# Fitting a minibinder to a helix of an ASCH domain-containing protein

A surface that mixes hydrocarbon with charge poses a double problem: a binder must cover the nonpolar groups without depriving the charged ones of water or a partner. This site on an ASCH domain-containing protein from the Terrabacteria group was such a surface, a helix on which leucine and alanine lay among acidic and basic residues, bordered by loops and a strand.

Target sequence: MAAIDVLRLHAAELAAALSADAEVLEEGDRLFVLLSKVSLPQGRFAVAASDVLFIGDKQYPLSSMDMFWVEREVVQPDGSVPQNADSIEQYLGRAWRRFSWHRNGVWRVDGNPLLDHFAFFEARLADVR

Starting minibinder, 76 residues: QRQASNAIEILDVSFEVDDDGSFEFDVEYRRAGSRYPSTVNIEFDPSNRRYRRLQKKYYELYKDLKAEMERQRRAQ

Backbone model:
């Protein structure tokens, strides 16, 4: 199977687990998972929800994902920029705020590593300062 | 491009529209050499505002996965 088809299958599994939509897109050498209107930790950010972007490449699932991207409006309630989140990048015709947080654990290629990456995203957002 | 240690085996895939108009998409798949299959179940009913878009999306994914499952069976 091509990397994009593996990612489409993994994203369907994530969408089922979230009861939410997860879209797989390709642009150049990159593969994207776009999650729509993910709820954010209550009271931690200026907005209650955001689209979320995960980025990989055509070696998925052997190649790892790292970091995550959210809407620009995902800042602290007072408008300050969260730690390691001052970069704005353009993907899919949109501006995205990059949270430059790195995984500490091993990238597991068995099962569904996209589920593991979503868990990393959730854990990191709960701990942002 | 696929590596042997990361091969995904499609064990079963179905797409059904029920009498109440709901659709259901099911996949059972396994990484080669894995002891445990994984399952995916997606179901939506016509009351969802995006029902037609979701039905089309999962029907297209079903067709692609079914074609892959058939290729895998012929290669065995």
């Amino acid at each position: 199977m091509a990397a994009i088809d593996v990612l489409r299958l993994h994203a369907a599994e994530l969408a089922a687990a979230l009861s939410a939509d997860a879209e797989v897109l390709e642009e150049g050498d990159r593969l994207f998972v776009l999650l729509s209107k993910v709820s954010l930790p209550q009271g931690r950010f200026a907005v209650a929800a955001s689209d979320v972007l995960f980025i990989g490449d055509k070696q998925y699932p052997l190649s790892s994902m790292d970091m995550f991207w959210v809407e620009r409006e995902v800042v602290q309630p007072d408008g300050s920029v969260p730690q390691n989140a001052d970069s704005i990048e353009q993907y899919l015709g949109r501006a995205w705020r990059r949270f430059s947080w790195h995984r500490n654990g091993v990238w597991r290629v068995d099962g569904n590593p996209l589920l593991d990456h979503f868990a990393f995203f959730e854990a990191r957002l709960a701990d942002v300062r | 491009q696929r590596q042997a240690s990361n091969a995904i085996e499609i064990l079963d895939v179905s797409f059904e529209v029920d009498d109440d108009g709901s659709f259901e998409f099911d996949v059972e798949y396994r990484r080669a050499g894995s002891r445990y299959p994984s399952t995916v179940n997606i179901e939506f009913d016509p009351s969802n505002r995006r029902y037609r878009r979701l039905q089309k999306k999962y029907y297209e994914l079903y067709k692609d996965l079914k074609a892959e499952m058939e290729r895998q069976r012929r290669a065995q």

The binder faced the site with three strands and a helix. Each variant was made from the best design so far and compared with it, and every change refers to a binder residue. All structures and outcomes were computed, and none was confirmed by experiment.

## Variant 1

Val27→Met + Tyr29→Phe + Lys57→Ala made predicted binding weaker. On the second strand, Met27 still lay against target Leu9, but Phe29 lacked the hydroxyl that had hydrogen-bonded to target Glu13. In the binder's helix, Ala57 gave up lysine's salt bridge to target Asp21 and its hydrogen bond to the Ala22 backbone. These polar losses plausibly mattered, although the binder also shifted position.

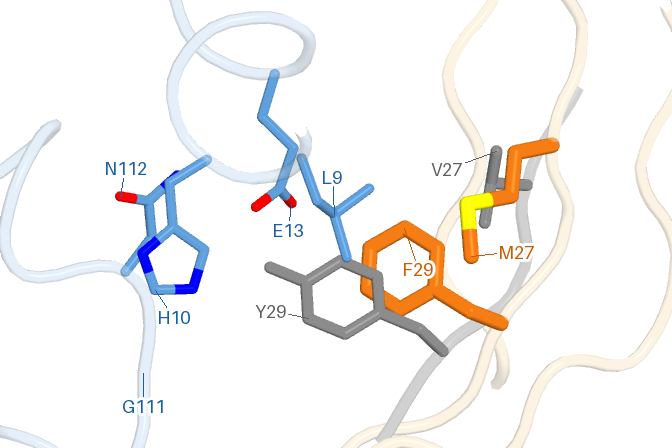
Tyr29→Phe and Val27→Met near target Leu9, His10 and Glu13, with old side chains gray, new ones orange and target residues blue. These views use one predicted model apiece and draw its polar contacts as dashes; the text follows the consensus of the predictions, so the two can differ.

## Variant 2

The Arg31→Leu + Arg53→Lys variant showed greatly reduced predicted binding. Arg31, on the second strand, had touched target Val109 and Asp110 and hydrogen-bonded to the Val109 backbone, a bond that a leucine side chain cannot make. Helical Arg53 had only grazed target Asp21, making position 31 the likelier cause. The variant could not be placed reliably on the target, so its contacts were unknown.

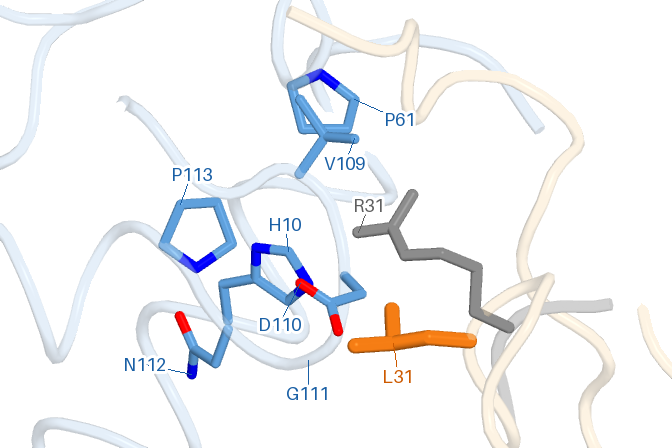
Arg31→Leu, overlaid on the earlier design's pose, near target Val109 and Asp110.

## Variant 3

Val40→Thr + Leu54→Asp + Glu68→Gln, when placed in the best design so far, shifted predicted binding very unfavorably, leaving no dependable model of the complex. Threonine put a hydroxyl where third-strand Val40 had covered target Ala12 and Glu13. In the helix, Asp54 brought negative charge near target Asp21, and Gln68 removed a charge beside target Met1. Any of these could have contributed.

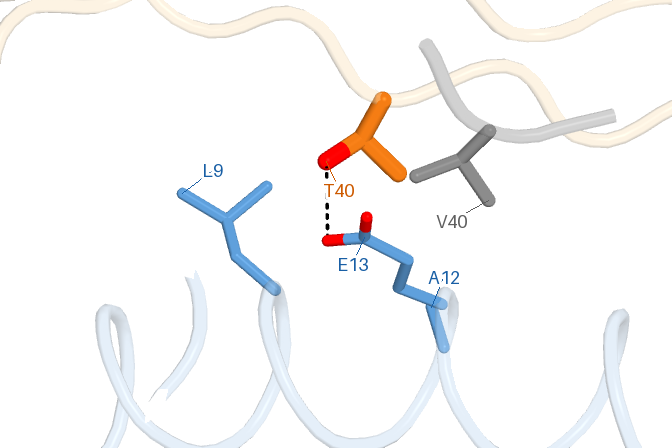
Val40→Thr near target Leu9, Ala12 and Glu13.

## Variant 4

Val40→Leu on the binder left predicted binding essentially flat. Leucine covered target Ala12 and Glu13 as valine had. Elsewhere, binder Arg31 gained a salt bridge to target Glu13 but left Asp110, and binder Val27 lost touch with target Leu9. The larger side chain apparently fitted without net benefit, and Val40 was kept.

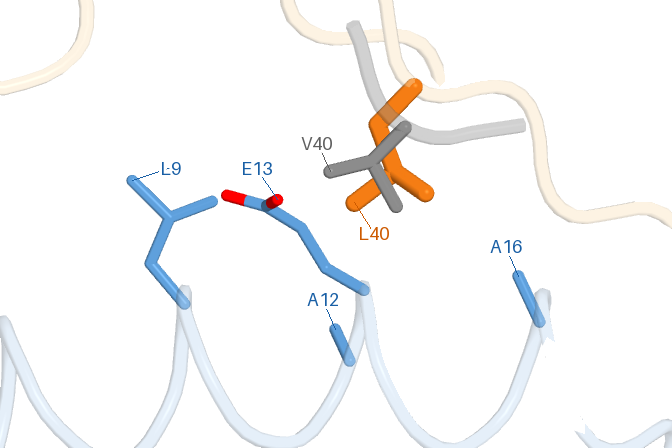
Val40→Leu near target Leu9, Ala12, Glu13 and Ala16.

## Variant 5

Due to Val27→Leu + Arg31→Lys + Glu68→Asp, the predicted interaction was severely undermined, and the binder's placement became uncertain. Lysine preserved the charge at position 31 but not the broad guanidinium group that arginine had offered the target's Val109 loop. The other changes added bulk against target Leu9 and shortened the side chain at target Met1, so no single cause could be assigned.

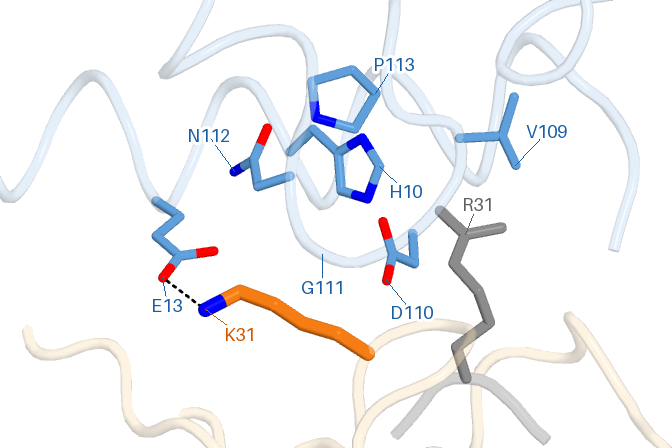
Arg31→Lys near target His10, Glu13, Val109 and Asp110.

## Variant 6

Arg31→Glu + Val40→Ile + Lys57→Leu made predicted binding much weaker, with no trustworthy binding mode. Glu31 put an acid beside target Asp110, and Leu57 could not pair with target Asp21. Poorer charge matching on both sides of the site was a reasonable explanation, and it may have masked any effect of the extra carbon at position 40.

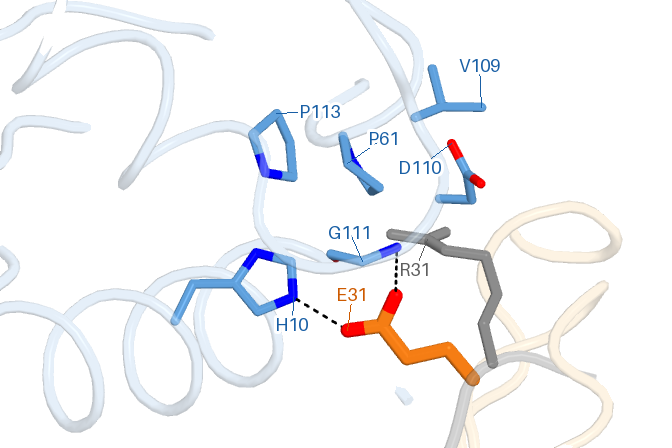
Arg31→Glu near target His10, Val109 and Asp110.

## Variant 7

The Arg31→Met + Tyr58→Lys variant showed sharply reduced predicted binding and no well-defined orientation. Methionine kept much of arginine's length but could not donate its hydrogen bond to the target backbone. Lys58 replaced a ring in the binder's helix that had brushed target Ala12 and Ala15, offering a charge to a nonpolar patch. Either mismatch might have been responsible.

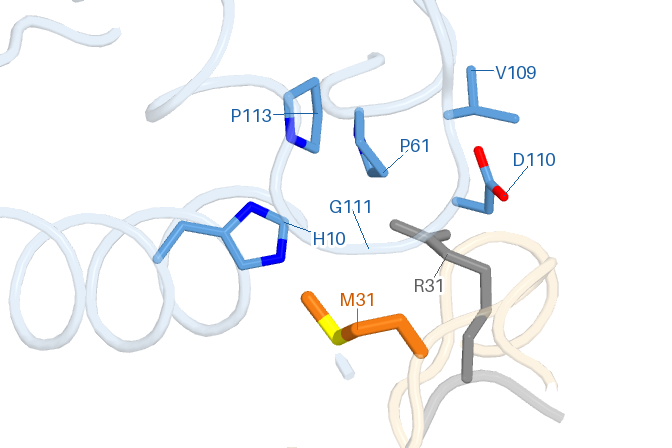
Arg31→Met, overlaid on the earlier design's pose, near target Val109, Asp110 and Gly111.

## Variant 8

Ile8→Leu, when placed in the best design so far, shifted predicted binding very favorably. This first-strand residue rested on target Met1 and Val6 both before and after, so the contacts did not explain the gain. Leucine branches one carbon farther from the backbone than isoleucine and may have fitted this nonpolar corner more closely. Leu8 was carried forward.

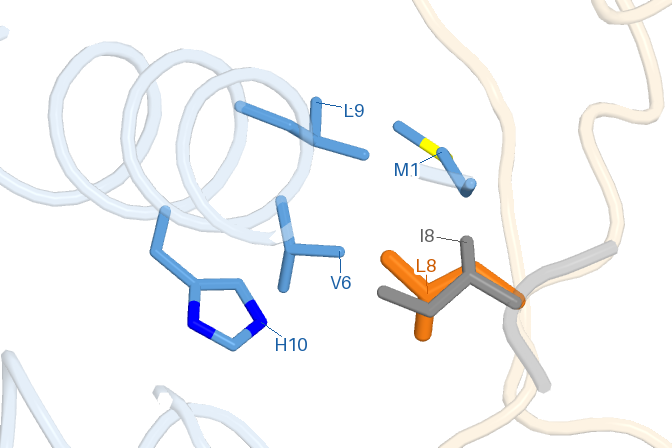
Ile8→Leu near target Met1, Val6, Leu9 and His10.

## Variant 9

Lys57→Arg on the binder left predicted binding about level. Arginine kept lysine's links to target Asp21 and the Ala22 backbone and extended to a salt bridge with Glu23, while binder Arg50 gained a hydrogen bond to target Ser36. The added bonds may merely have repaid the cost of displacing water from these polar groups. The change was not adopted.

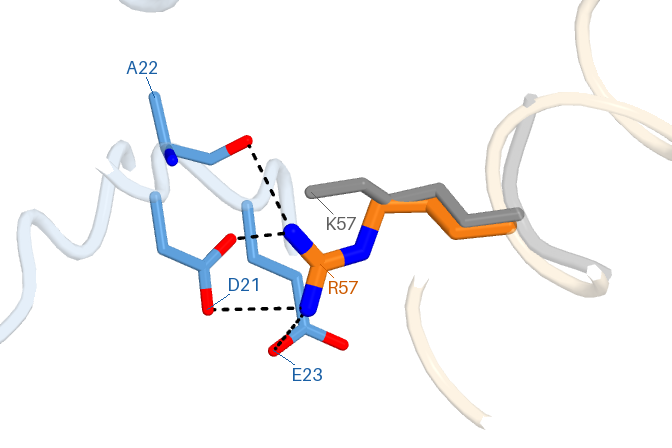
Lys57→Arg near target Asp21, Ala22 and Glu23.

## Variant 10

Due to Arg31→Tyr + Asp64→Glu, the predicted interaction was reinforced. In the Leu8 design, Arg31 had simply leaned on target Asp110. Tyr31 lay against Asp110 and Gly111 and hydrogen-bonded to target His10 and the Gly111 backbone, linking the target's helix and loop. In the binder's helix, Glu64 lost the salt bridge to target Arg8 and remained near the like charge of Asp5.

Nonpolar contacts also shifted: binder Leu65 reached target Met1, while binder Ile10 left it and Leu8 left target Val6. Tyrosine seemed the likelier source of the gain, but it was not tested alone. Both changes were carried forward.

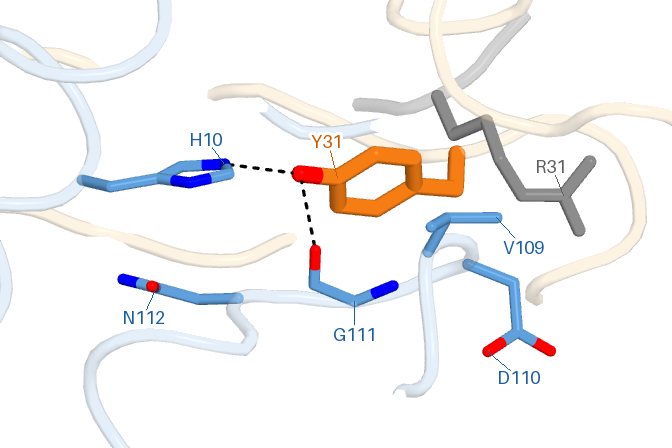
Arg31→Tyr near target His10, Asp110 and Gly111.

## Variant 11

Val27→Met + Tyr58→Glu + Glu64→Ser made predicted binding far weaker, and no reliable complex emerged. Glu58 put a carboxylate near target Ala12, Ala15 and Asp21, where it would probably meet nonpolar surface or repulsion. Met27 also added bulk at target Leu9, and Ser64 shortened the side chain that had touched target Asp5. Their effects could not be separated.

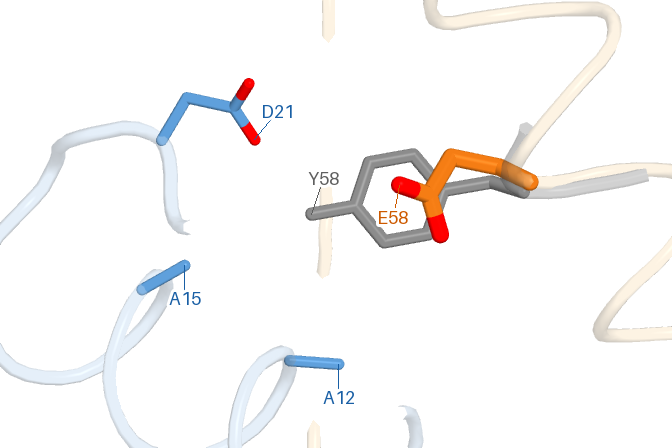
Tyr58→Glu, overlaid on the earlier design's pose, near target Ala12, Ala15 and Asp21.

## Variant 12

The Val40→Ile + Lys57→Arg + Glu64→Asp variant showed improved predicted binding. Ile40 kept valine's contacts with target Ala12 and Glu13 and also reached Leu9. Arg57 again added target Glu23 to its partners, and Asp64 restored the salt bridge to target Arg8. Nearby, binder Ile42 moved from target Ala15 to Ala12.

Because Lys57→Arg alone had been neutral in an earlier design, fuller packing at position 40 or the recovered salt bridge may have mattered more, although neither was isolated. All three changes were carried forward.

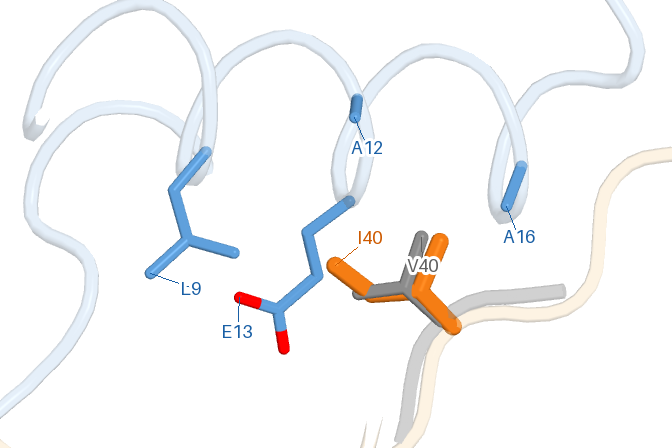
Val40→Ile near target Leu9, Ala12, Glu13 and Ala16.

## Variant 13

Phe25→Tyr + Leu61→Val, when placed in the best design so far, shifted predicted binding strongly for the worse and left the binder's position unresolved. Second-strand Phe25 had scarcely reached target Ala12, and an added hydroxyl may have lacked a partner there. Helical Leu61 had rested against target Arg8, whereas valine is shorter and less suited to a helix. Either change could have disturbed the packing.

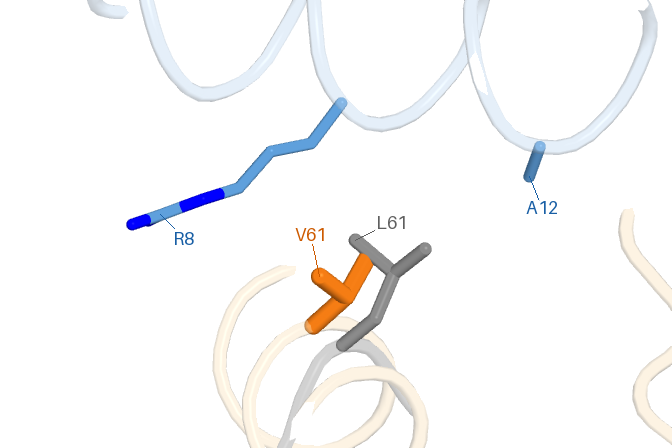
Leu61→Val near target Arg8 and Ala12.

## Variant 14

Leu8→Lys + Leu65→Ala on the binder sent predicted binding steeply down, with no credible docked arrangement. Leu8 had nestled against target Met1 and Leu9, and helical Leu65 had lightly touched the same residues. Adding a charge to this nonpolar corner while removing hydrocarbon probably spoiled the fit, although the share of each change was unknown.

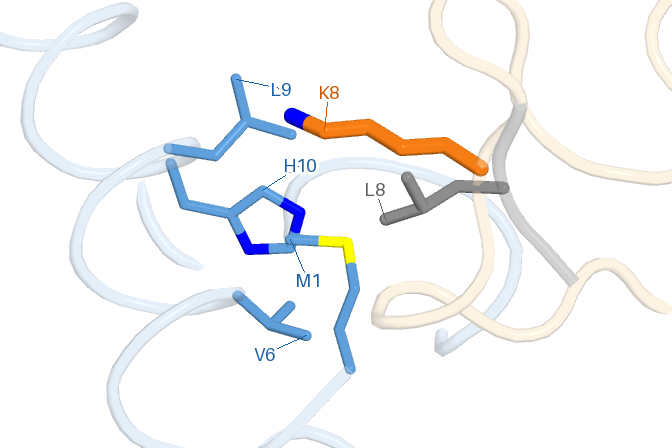
Leu8→Lys, overlaid on the earlier design's pose, near target Met1, Val6 and Leu9.

## Variant 15

Due to Glu68→Asp, the predicted interaction was undermined. Both acids touched target Met1, and binder Ile10 even regained contact with it, so the contacts offered no clear explanation. With charge unchanged, the loss might have reflected aspartate's shorter reach or its lower preference for a helix.

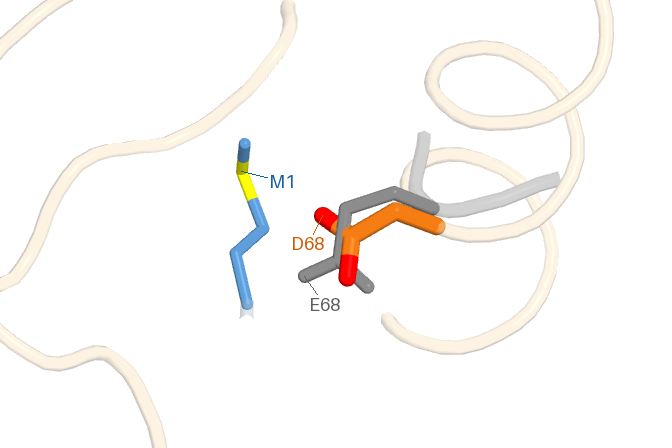
Glu68→Asp beside target Met1.

## Variant 16

Tyr58→Leu + Leu65→Ile made predicted binding much weaker, and the complex could not be modelled with confidence. Tyr58 had by now settled against target Ala12, whose small side chain leaves room for a broad ring that leucine might not replace. Ile65 also introduced branching next to the helix backbone, near target Met1 and Leu9. Both new residues were nonpolar, which suggested that shape mattered.

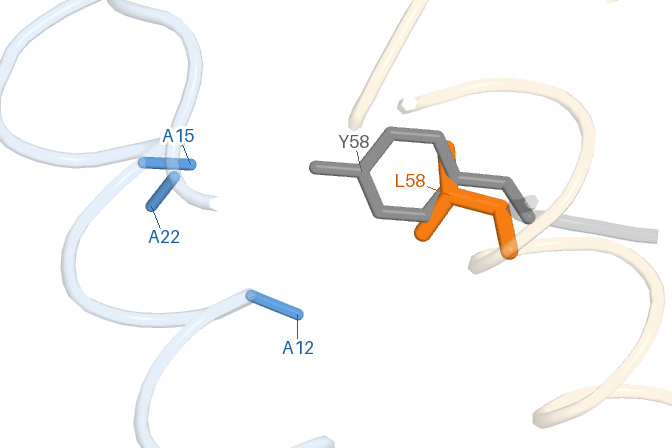
Tyr58→Leu, overlaid on the earlier design's pose, near target Ala12, Ala15 and Ala22.

## Variant 17

The Tyr29→Phe + Glu68→Val variant showed greatly reduced predicted binding. Phe29 stayed on target Leu9 but lost contact with Glu13, including the hydrogen bond. Binder Tyr31 bonded to Glu13 instead, abandoning its hydrogen bonds to target His10 and Gly111, and binder Arg57 lost its bond to the target Ala22 backbone. Val68 still touched target Met1. The missing hydroxyl may have unsettled the polar network, but a contribution from valine could not be excluded.

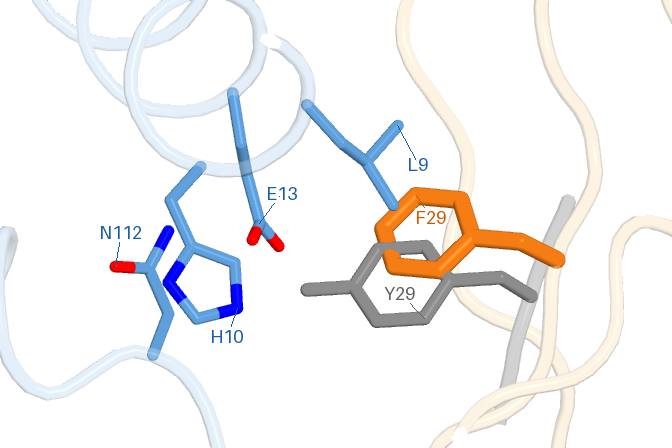
Tyr29→Phe near target Leu9, His10, Glu13 and Asn112.

## Variant 18

Ile40→His + Asp64→Trp, when placed in the best design so far, shifted predicted binding very unfavorably and gave no convincing placement. Histidine brought a polar ring to where isoleucine had covered target Leu9, Ala12 and Glu13. Tryptophan replaced the acid paired with target Arg8 by a bulky, neutral group. Crowding and poorer chemical matching were both plausible.

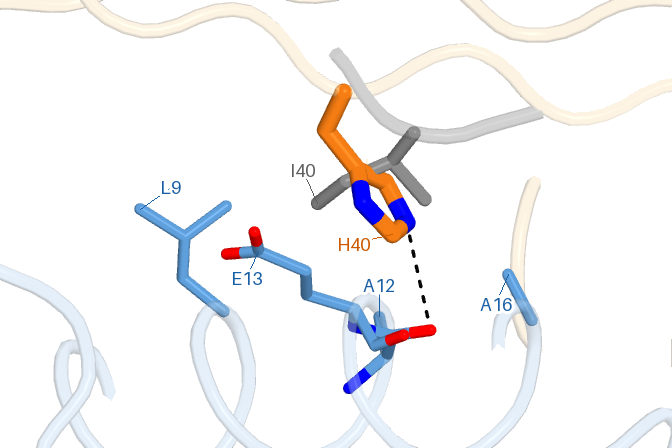
Ile40→His near target Leu9, Ala12, Glu13 and Ala16.

## Variant 19

Ile40→Phe + Asp64→His on the binder brought predicted binding down. Phe40 retained isoleucine's contacts and extended to target Ala16. His64 hydrogen-bonded to target Asp5 but gave up the salt bridge to Arg8. That bridge had also been absent from the improved variant 10, so its loss was not necessarily the cause; the large ring may have fitted less well despite touching more.

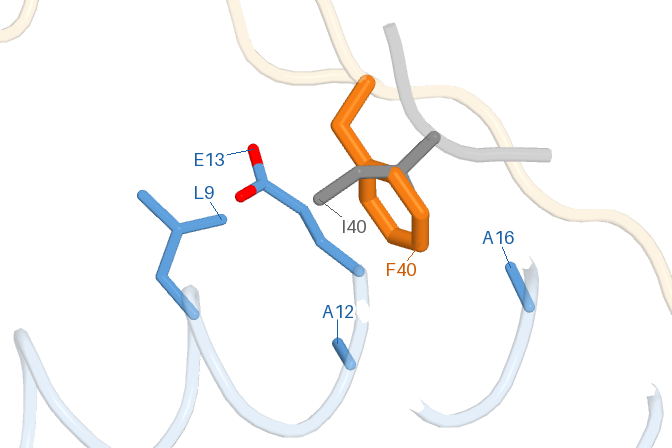
Ile40→Phe near target Leu9, Ala12, Glu13 and Ala16.

## The best design and what the target favored

Variant 12 was the best overall, with a confidently modelled interface and much stronger predicted binding than the starting design. It carried Ile8→Leu + Arg31→Tyr + Val40→Ile + Lys57→Arg, with position 64 returned to aspartate.

Final sequence: QRQASNALEILDVSFEVDDDGSFEFDVEYRYAGSRYPSTINIEFDPSNRRYRRLQKRYYELYKDLKAEMERQRRAQ

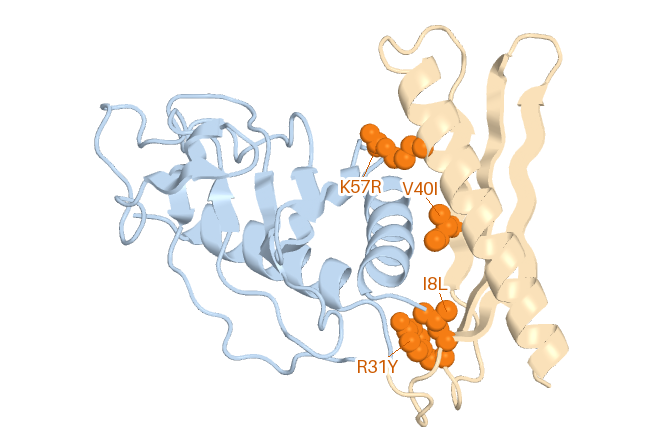
The final complex, with the target pale blue, the binder pale orange and side chains that differ from the start as orange spheres.

The predictions favored closely fitted nonpolar cover along the target's helix. Leucine at binder position 8, against target Met1 and Leu9, was the only change shown to help by itself. Position 40 suited a medium-sized aliphatic side chain, isoleucine in the best design, while binder Ile42, Tyr58 and Leu61 covered target Ala16, Ala12 and Arg8, respectively.

Around this core, the predictions favored polar groups with specific partners: binder Tyr29 for target Glu13, and Tyr31 for target His10 and the Gly111 backbone. They also favored arginine or lysine at position 57 facing target Asp21, supported by binder Arg50, an acid at 64 near target Arg8, and glutamate over aspartate at 68 beside target Met1.

The features to avoid were charge at positions 8 and 58, polar or aromatic side chains at 40, loss of hydrogen bonding at 29 or 31, and loss of positive charge at 57. These cautions came from combined changes, so they described patterns in the predictions, with the effect of each individual residue still uncertain.